Designing a Minibinder for a Helical Surface of a DUF7793 Protein

A surface that mixes aromatic rings with charged and polar groups poses a chemical problem: a binder must cover the nonpolar patches without depriving their polar neighbors of partners. The target here, a DUF7793 domain-containing protein from Cryomorphaceae, presents such a surface, and the binder is a helical protein of 78 residues. All structures and outcomes below are computed predictions, not assay measurements.

Target sequence: MTEKKLDLGNCTLEALEWDVVELHINPEQILQPDDVRKIFDEIHKKFPKGKTLMVTAGDKATLSPEARELASSEDITHQILADAIVTEHYSHQMSSNFFVRYNQPYRPTKLFKTIEEAKDWLKSYAAE

Starting binder: SAEEESAATKDLVEEVLKEMLQGFKDGENDMSLDEVKMVMDDMEAMTKKKLTPEDLAAVREMMATTLEQIAAVKAAQQ

Predicted starting complex, target first:
């Protein structure tokens, strides 16, 4: 059974074109490792066609360091091939850029200022 | 080694701090000082378990120095 949009309370998952799944983290939420595990479990169960993840976030939303490490790990998913992180806020971009350089995520991971740029990059993974 | 991993981590933090400062000098970075502190706290939280005590102290000193430099640049640009 395939969902179009799922509300998990602190975040939402939405199926978009080109087999993209959007994760939107609600404002002021700090996702923990257990939140990350639930998110990917729900992606596997309810968004089985999803091939890539686009992450957007409300104001002051973030992941704990442990959650960031888990989300970037090989073991969290074998379904998702790439992650795009979208933020217009320079502070979030700086933290995310450091995260990518320091943690070297298992999957290709890129930062974008706009949703359109992120979608364009993720589109190439759908043609697989 | 643990010592080599710590030094590489310290070097990455230093590189990012220099990039942050340069962004203020170029007028491209518009973060408040509170936002700068949040980014610095994030970097410290991500890295401190892999830093030796000496390198952690060095990272903290670099952050304090960089914060002062950013404050001076922002004040000069007014």
């Amino acid at each position: 059974m395939t969902e179009k949009k799922l509300d998990l309370g602190n975040c939402t998952l939405e199926a978009l074109e080109w087999d993209v799944v959007e994760l939107h983290i609600n404002p002021e939420q700090i996702l923990q490792p257990d939140d990350v595990r639930k998110i990917f479990d729900e992606i596997h169960k309810k968004f089985p066609k999803g091939k890539t993840l686009m992450v957007t976030a409300g104001d002051k939303a973030t992941l704990s360091p442990e959650a960031r490490e888990l989300a970037s790990s090989e073991d969290i998913t074998h379904q998702i091939l790439a992650d795009a992180i979208v933020t217009e806020h320079y502070s979030h971009q700086m933290s995310s850029n450091f995260f990518v350089r320091y943690n070297q995520p298992y999957r290709p991971t890129k930062l974008f200022k706009t949703i359109e740029e992120a979608k364009d990059w993720l589109k190439s993974y759908a043609a697989e | 080694s643990a010592e080599e991993e710590s030094a590489a981590t310290k070097d990455l933090v230093e590189e990012v701090l220099k990039e942050m400062l340069q962004g203020f000098k170029d007028g491209e970075n518009d973060m408040s000082l509170d936002e700068v502190k949040m980014v610095m706290d994030d970097m410290e939280a991500m890295t401190k378990k892999k830093l030796t005590p000496e390198d952690l102290a060095a990272v903290r000193e670099m952050m304090a120095t960089t914060l002062e430099q950013i404050a001076a640049v922002k004040a000069a640009q007014q």

Binder helices 1 and 2 and the loop between them lie against the target's Y90, S91, M94, S95, F98, F99, R101 and Y102, with target P65, E66, R68 and N103 nearby. Substitutions always refer to the binder. Each variant is made from, and compared with, the template, meaning the best design so far.

1. T9I, in helix 1, is predicted to be neutral. Isoleucine trades threonine's hydroxyl for more hydrocarbon, but both side chains rest against target Y102, and the exchange brings no new partner. The template is unchanged.

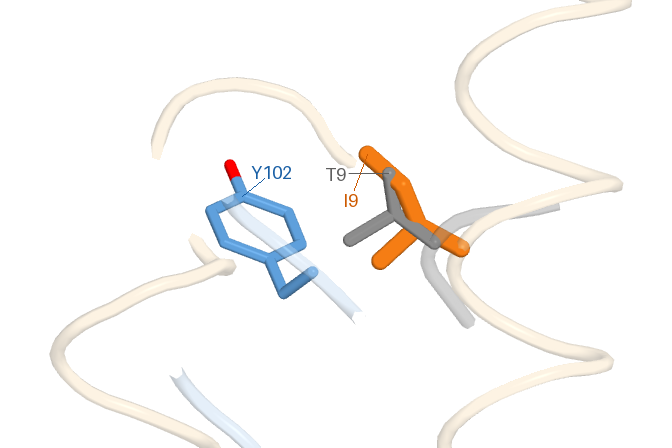
T9I beside target Y102, with the old side chain in gray, the new one in orange and target residues in blue. Here and below, any dashes link polar atoms that lie close in one sampled model; the text counts only contacts that most of the models share.

2. T47V, in helix 2, leaves predicted affinity about level. Valine has nearly the shape of threonine and meets the same target rings, F98 and Y102. The hydroxyl seems to matter little, and the template keeps T47.

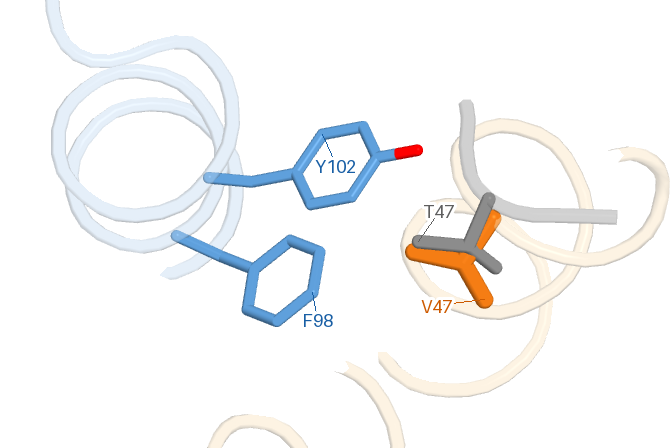
T47V with target F98 and Y102.

3. M31L, E35S and K50Y together are predicted to be deleterious. In the template, loop residue M31 contacts target Y90, S91 and M94, while in helix 2, E35 meets target S91 and K50 grazes target Y102. The variant cannot be placed reliably on the target, so its contacts are unknown and no single substitution can be blamed. All three are dropped.

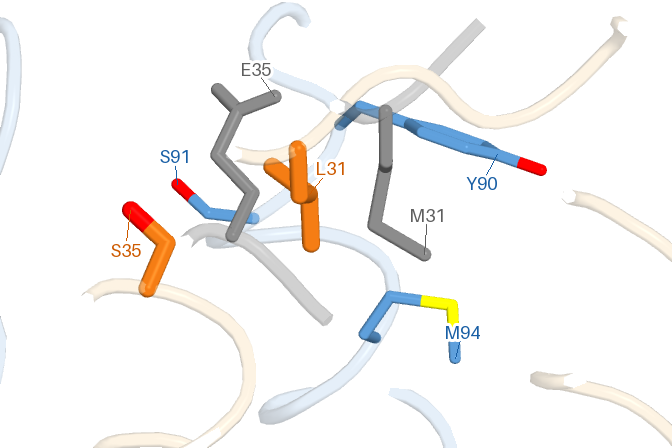
M31L and E35S with target Y90, S91 and M94.

4. With M46E, in helix 2, predicted affinity rises. Methionine lay against target F98 and F99. Glutamate keeps these contacts, reaches target P65 and Y102, and forms a salt bridge with target R68. Its methylene groups can apparently serve the rings while its carboxylate pairs with the arginine. Elsewhere, binder E19 gains a hydrogen bond to target N97, binder D42 loses one to target S95, and binder V39 leaves target M94. This variant becomes the template.

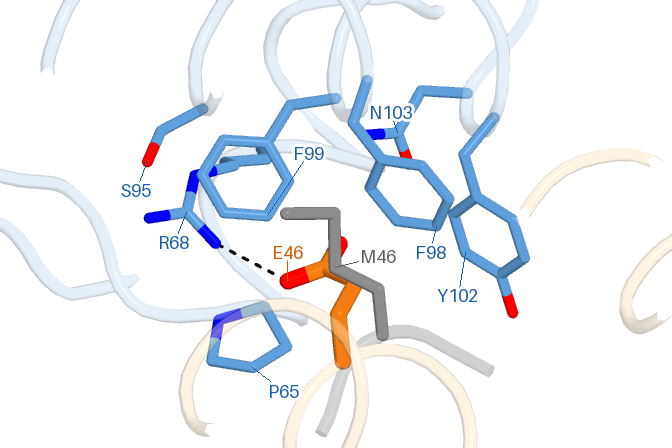
M46E with target P65, R68, S95, F98, F99, Y102 and N103.

5. T9I, now made alongside E46, is predicted to be beneficial. Position 9 touches target Y102 before and after. Extra hydrocarbon may suit that ring, but the contacts do not explain why the result differs from variant 1. I9 is carried forward.

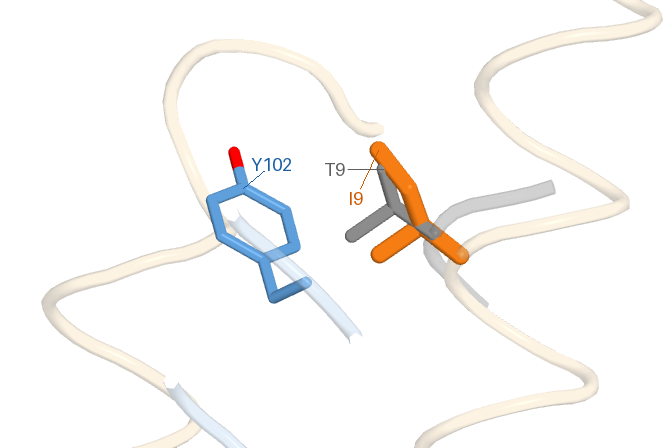
T9I against target Y102.

6. I9M has a strongly negative predicted effect. Methionine still reaches target Y102, and binder K50 even gains packing and a hydrogen bond there, so no lost contact accounts for the result. Possibly the position prefers a compact, β-branched residue such as isoleucine or threonine to a long, flexible one. I9 stays.

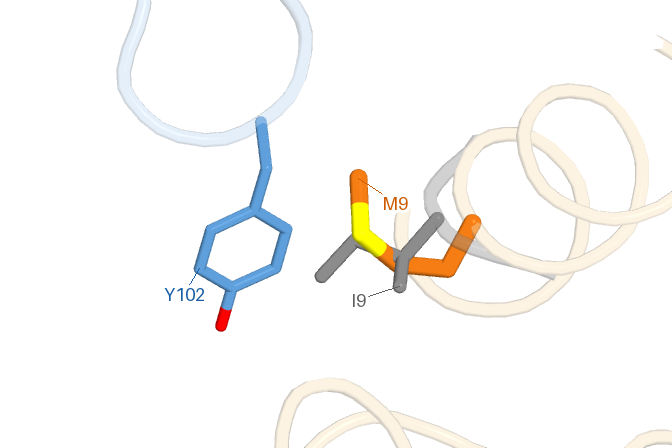
I9M with target Y102.

7. For V13I, in helix 1, the predicted effect is positive. Both residues touch target F98, and the added carbon may fill the space beside that ring more fully. New packing joins binder M31 to target M94, binder D42 to target S95 and binder E46 to target R68, although a backbone hydrogen bond between E46 and target Y102 disappears. I13 enters the template.

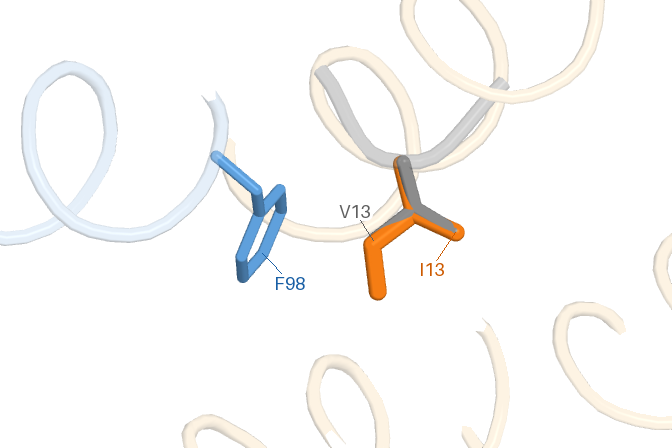
V13I with target F98.

8. E19Y, in helix 1, makes predicted affinity fall sharply. Glutamate formed a salt bridge with target R101; tyrosine instead hydrogen-bonds to target Q93 and leans on target M94. Binder M31 and V39 both lose M94, and binder D42 loses its hydrogen bond to target S95. The ring's new contacts seem a poor exchange for the charge pair and the disturbed packing, and E19 is retained.

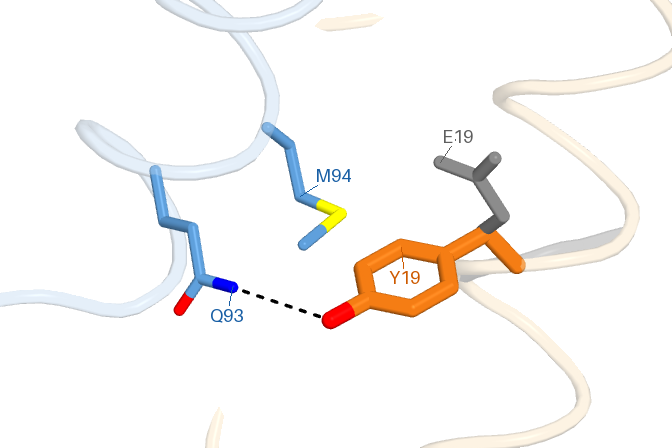
E19Y with target Q93 and M94, the old binder laid onto the new pose.

9. V39A, in helix 2, is predicted to be highly deleterious. Valine sat against target S91 and M94, whereas alanine only brushes target S95. Binder M31 also parts from target M94, and binder D42 from S95. Valine's branches probably fill a space that steadies these neighbors, and the template keeps them.

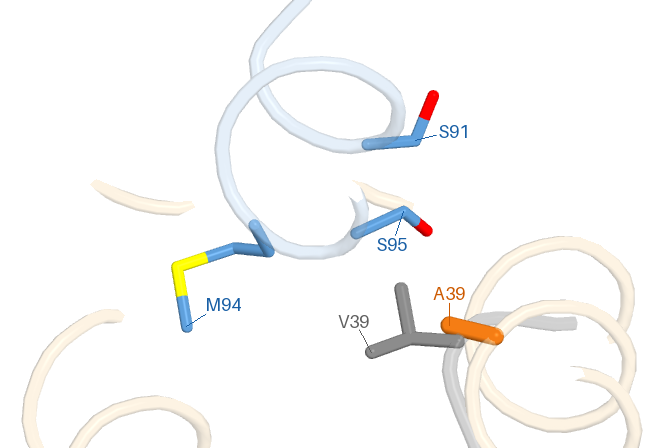
V39A with target S91, M94 and S95.

10. V16I, in helix 1, lowers predicted affinity greatly. Isoleucine keeps valine's contact with target F98 and adds target N97, to which binder E19 now hydrogen-bonds. However, binder M31 and V39 lose target M94, and binder D42 loses its hydrogen bond to target S95. The same enlargement that helped at position 13 may crowd the interface here. V16 remains.

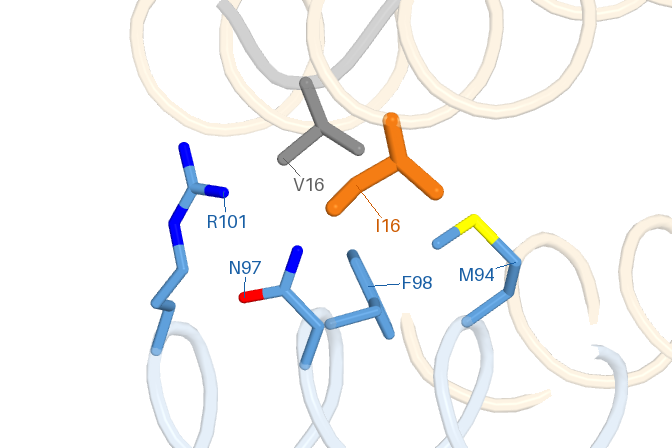
V16I with target M94, N97, F98 and R101.

11. The predicted effect of E46W is strongly negative. In the current template, glutamate has both its salt bridge to target R68 and a hydrogen bond to target N103. Tryptophan covers target P65, R68, S95, F98 and F99 and makes a backbone hydrogen bond to target Y102, but forfeits both carboxylate interactions. The salt bridge from binder K49 to target E66 also breaks, and binder D42 leaves target F99. Bulk appears unable to replace charge, so E46 stays.

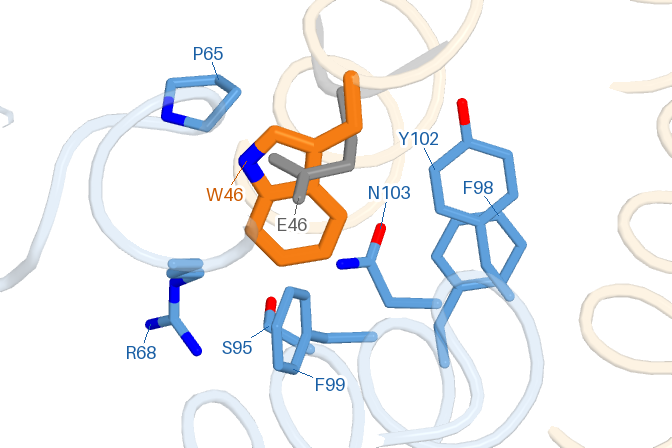
E46W with target P65, R68, S95, F98, F99, Y102 and N103.

12. E46M, which restores the starting residue, brings a large fall in predicted affinity. Methionine retains target F98 and F99, with a backbone hydrogen bond to target Y102, but gives up target P65, R68 and N103. Binder D42 again loses F99. The reversal agrees with variant 4 and points to the carboxylate as the useful feature. The template is unchanged.

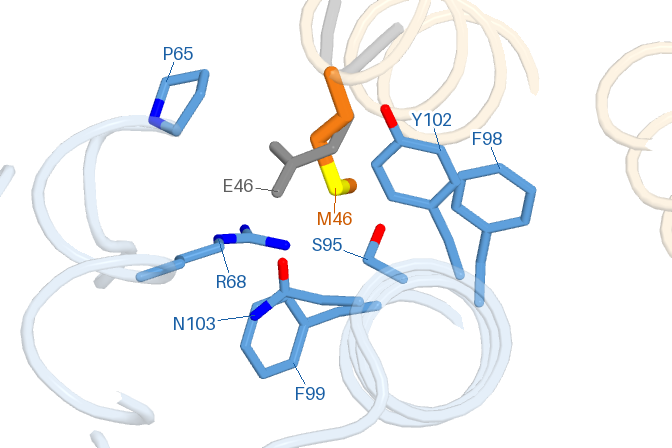
E46M with target P65, R68, S95, F98, F99, Y102 and N103.

13. F24I, A45I and T47V together are predicted to be beneficial. Position 24, in helix 1, makes no persistent target contact with either residue. In helix 2, position 45 still only skims target P65, and position 47 still meets target F98 and Y102. Binder V16 loses its contact with F98. These contacts do not explain the gain, and although T47V alone was neutral in an earlier template, credit cannot be assigned. All three are carried forward.

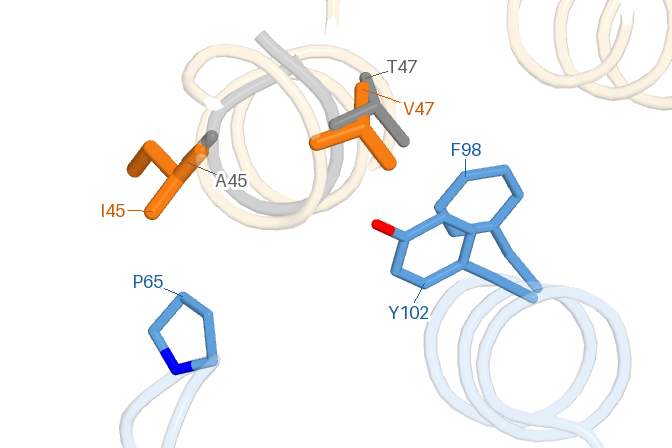
T47V and A45I with target P65, F98 and Y102.

14. With E46I, predicted affinity falls steeply. Isoleucine contacts target F98, F99 and Y102 but loses target P65 and the polar links to target R68 and N103. Binder D42 also loses packing with target S95 and F99, and binder M31 with target M94. As with tryptophan and methionine, covering the rings seems insufficient without the charge. E46 is kept.

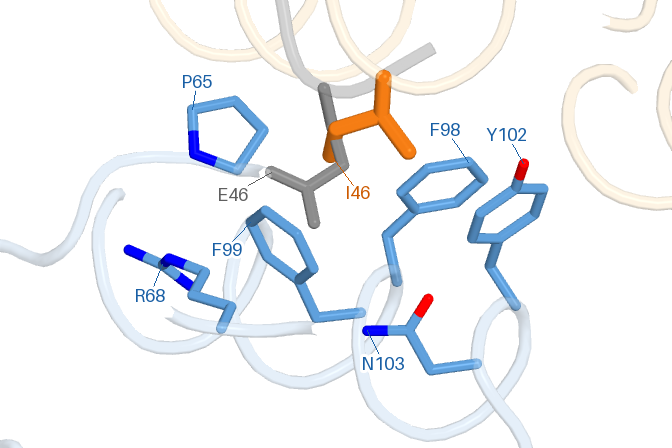
E46I with target P65, R68, F98, F99, Y102 and N103.

15. V39G is predicted to be severely deleterious. Glycine gives up valine's packing with target S91 and M94, coming only marginally close to M94 and S95. Binder V16, M43 and K50 gain contacts, but binder N29 loses target Y90, M31 loses S91 and D42 loses F99. As with alanine, lost volume is the likely cause, and glycine may also weaken the helix. V39 stays.

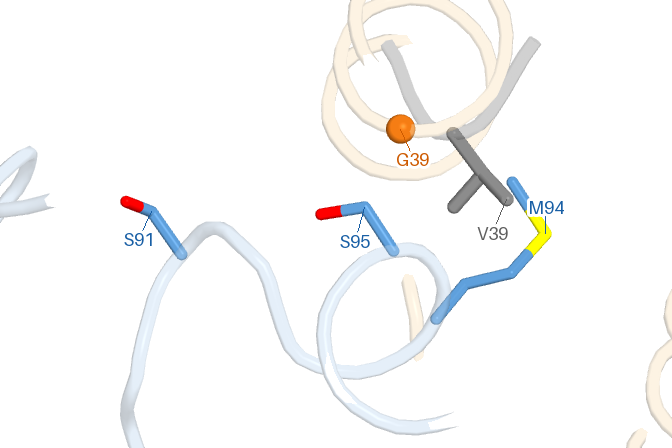
V39G with target S91, M94 and S95.

16. N29F, in the loop, has little predicted effect. Phenylalanine keeps asparagine's contact with target Y90 and adds target M94, but binder M31 loses M94. One contact may simply replace the other, and the template retains N29.

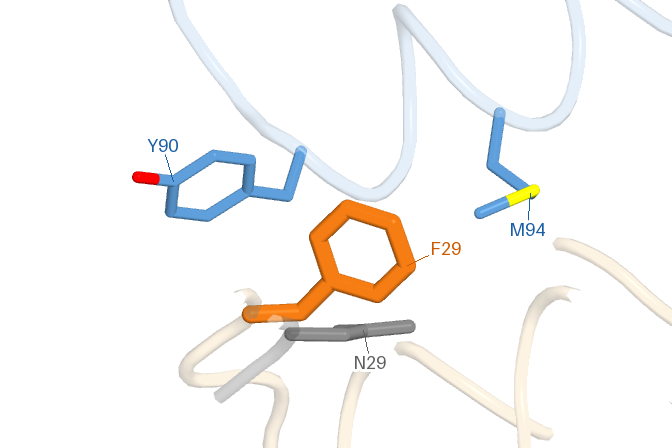
N29F with target Y90 and M94.

17. I9T is predicted to be neutral. Threonine meets target Y102 just as isoleucine does. Read with variants 1 and 5, this suggests that isoleucine's advantage depends on the surrounding sequence. The template keeps I9.

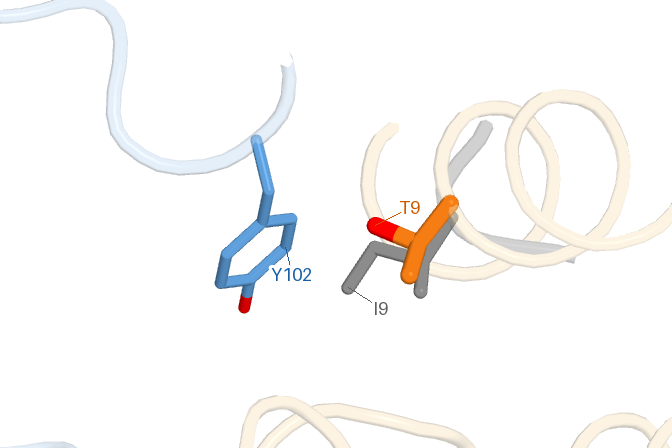
I9T with target Y102.

The best design overall is variant 13, which carries T9I, V13I, F24I, A45I, M46E and T47V. Its predicted binding is far better than that of the starting binder, and its interface is modelled with confidence.

Final binder: SAEEESAAIKDLIEEVLKEMLQGIKDGENDMSLDEVKMVMDDMEIEVKKKLTPEDLAAVREMMATTLEQIAAVKAAQQ

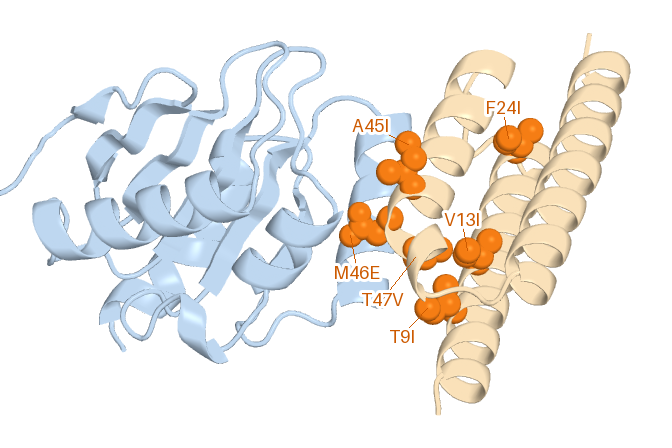
The final complex, with the target in pale blue, the binder in pale orange and side chains that differ from the start as orange spheres.

For this target, the predictions favor nonpolar packing bordered by matched charges. Binder L12, I13, M43 and V47 cover target F98, while M20, M31 and V39 cover target M94. Isoleucine is preferred to valine at position 13, but valine to isoleucine at 16. Position 39 needs valine's bulk rather than alanine or glycine. Position 9, beside target Y102, accepts isoleucine or threonine but disfavors methionine.

The clearest predicted preference is for glutamate at binder position 46, where it lies against the target's aromatic rings and engages R68 and N103; tryptophan, methionine and isoleucine are all best avoided there. Binder E19, which pairs with target R101, is favored over tyrosine. The modelled interface also links binder E15 to target R101, binder D42 to target S95 and binder K49 to target E66, although these positions were never varied. Overall, the predictions discourage trading a charge pair for more hydrophobic surface, or adding bulk that displaces the packing around target M94.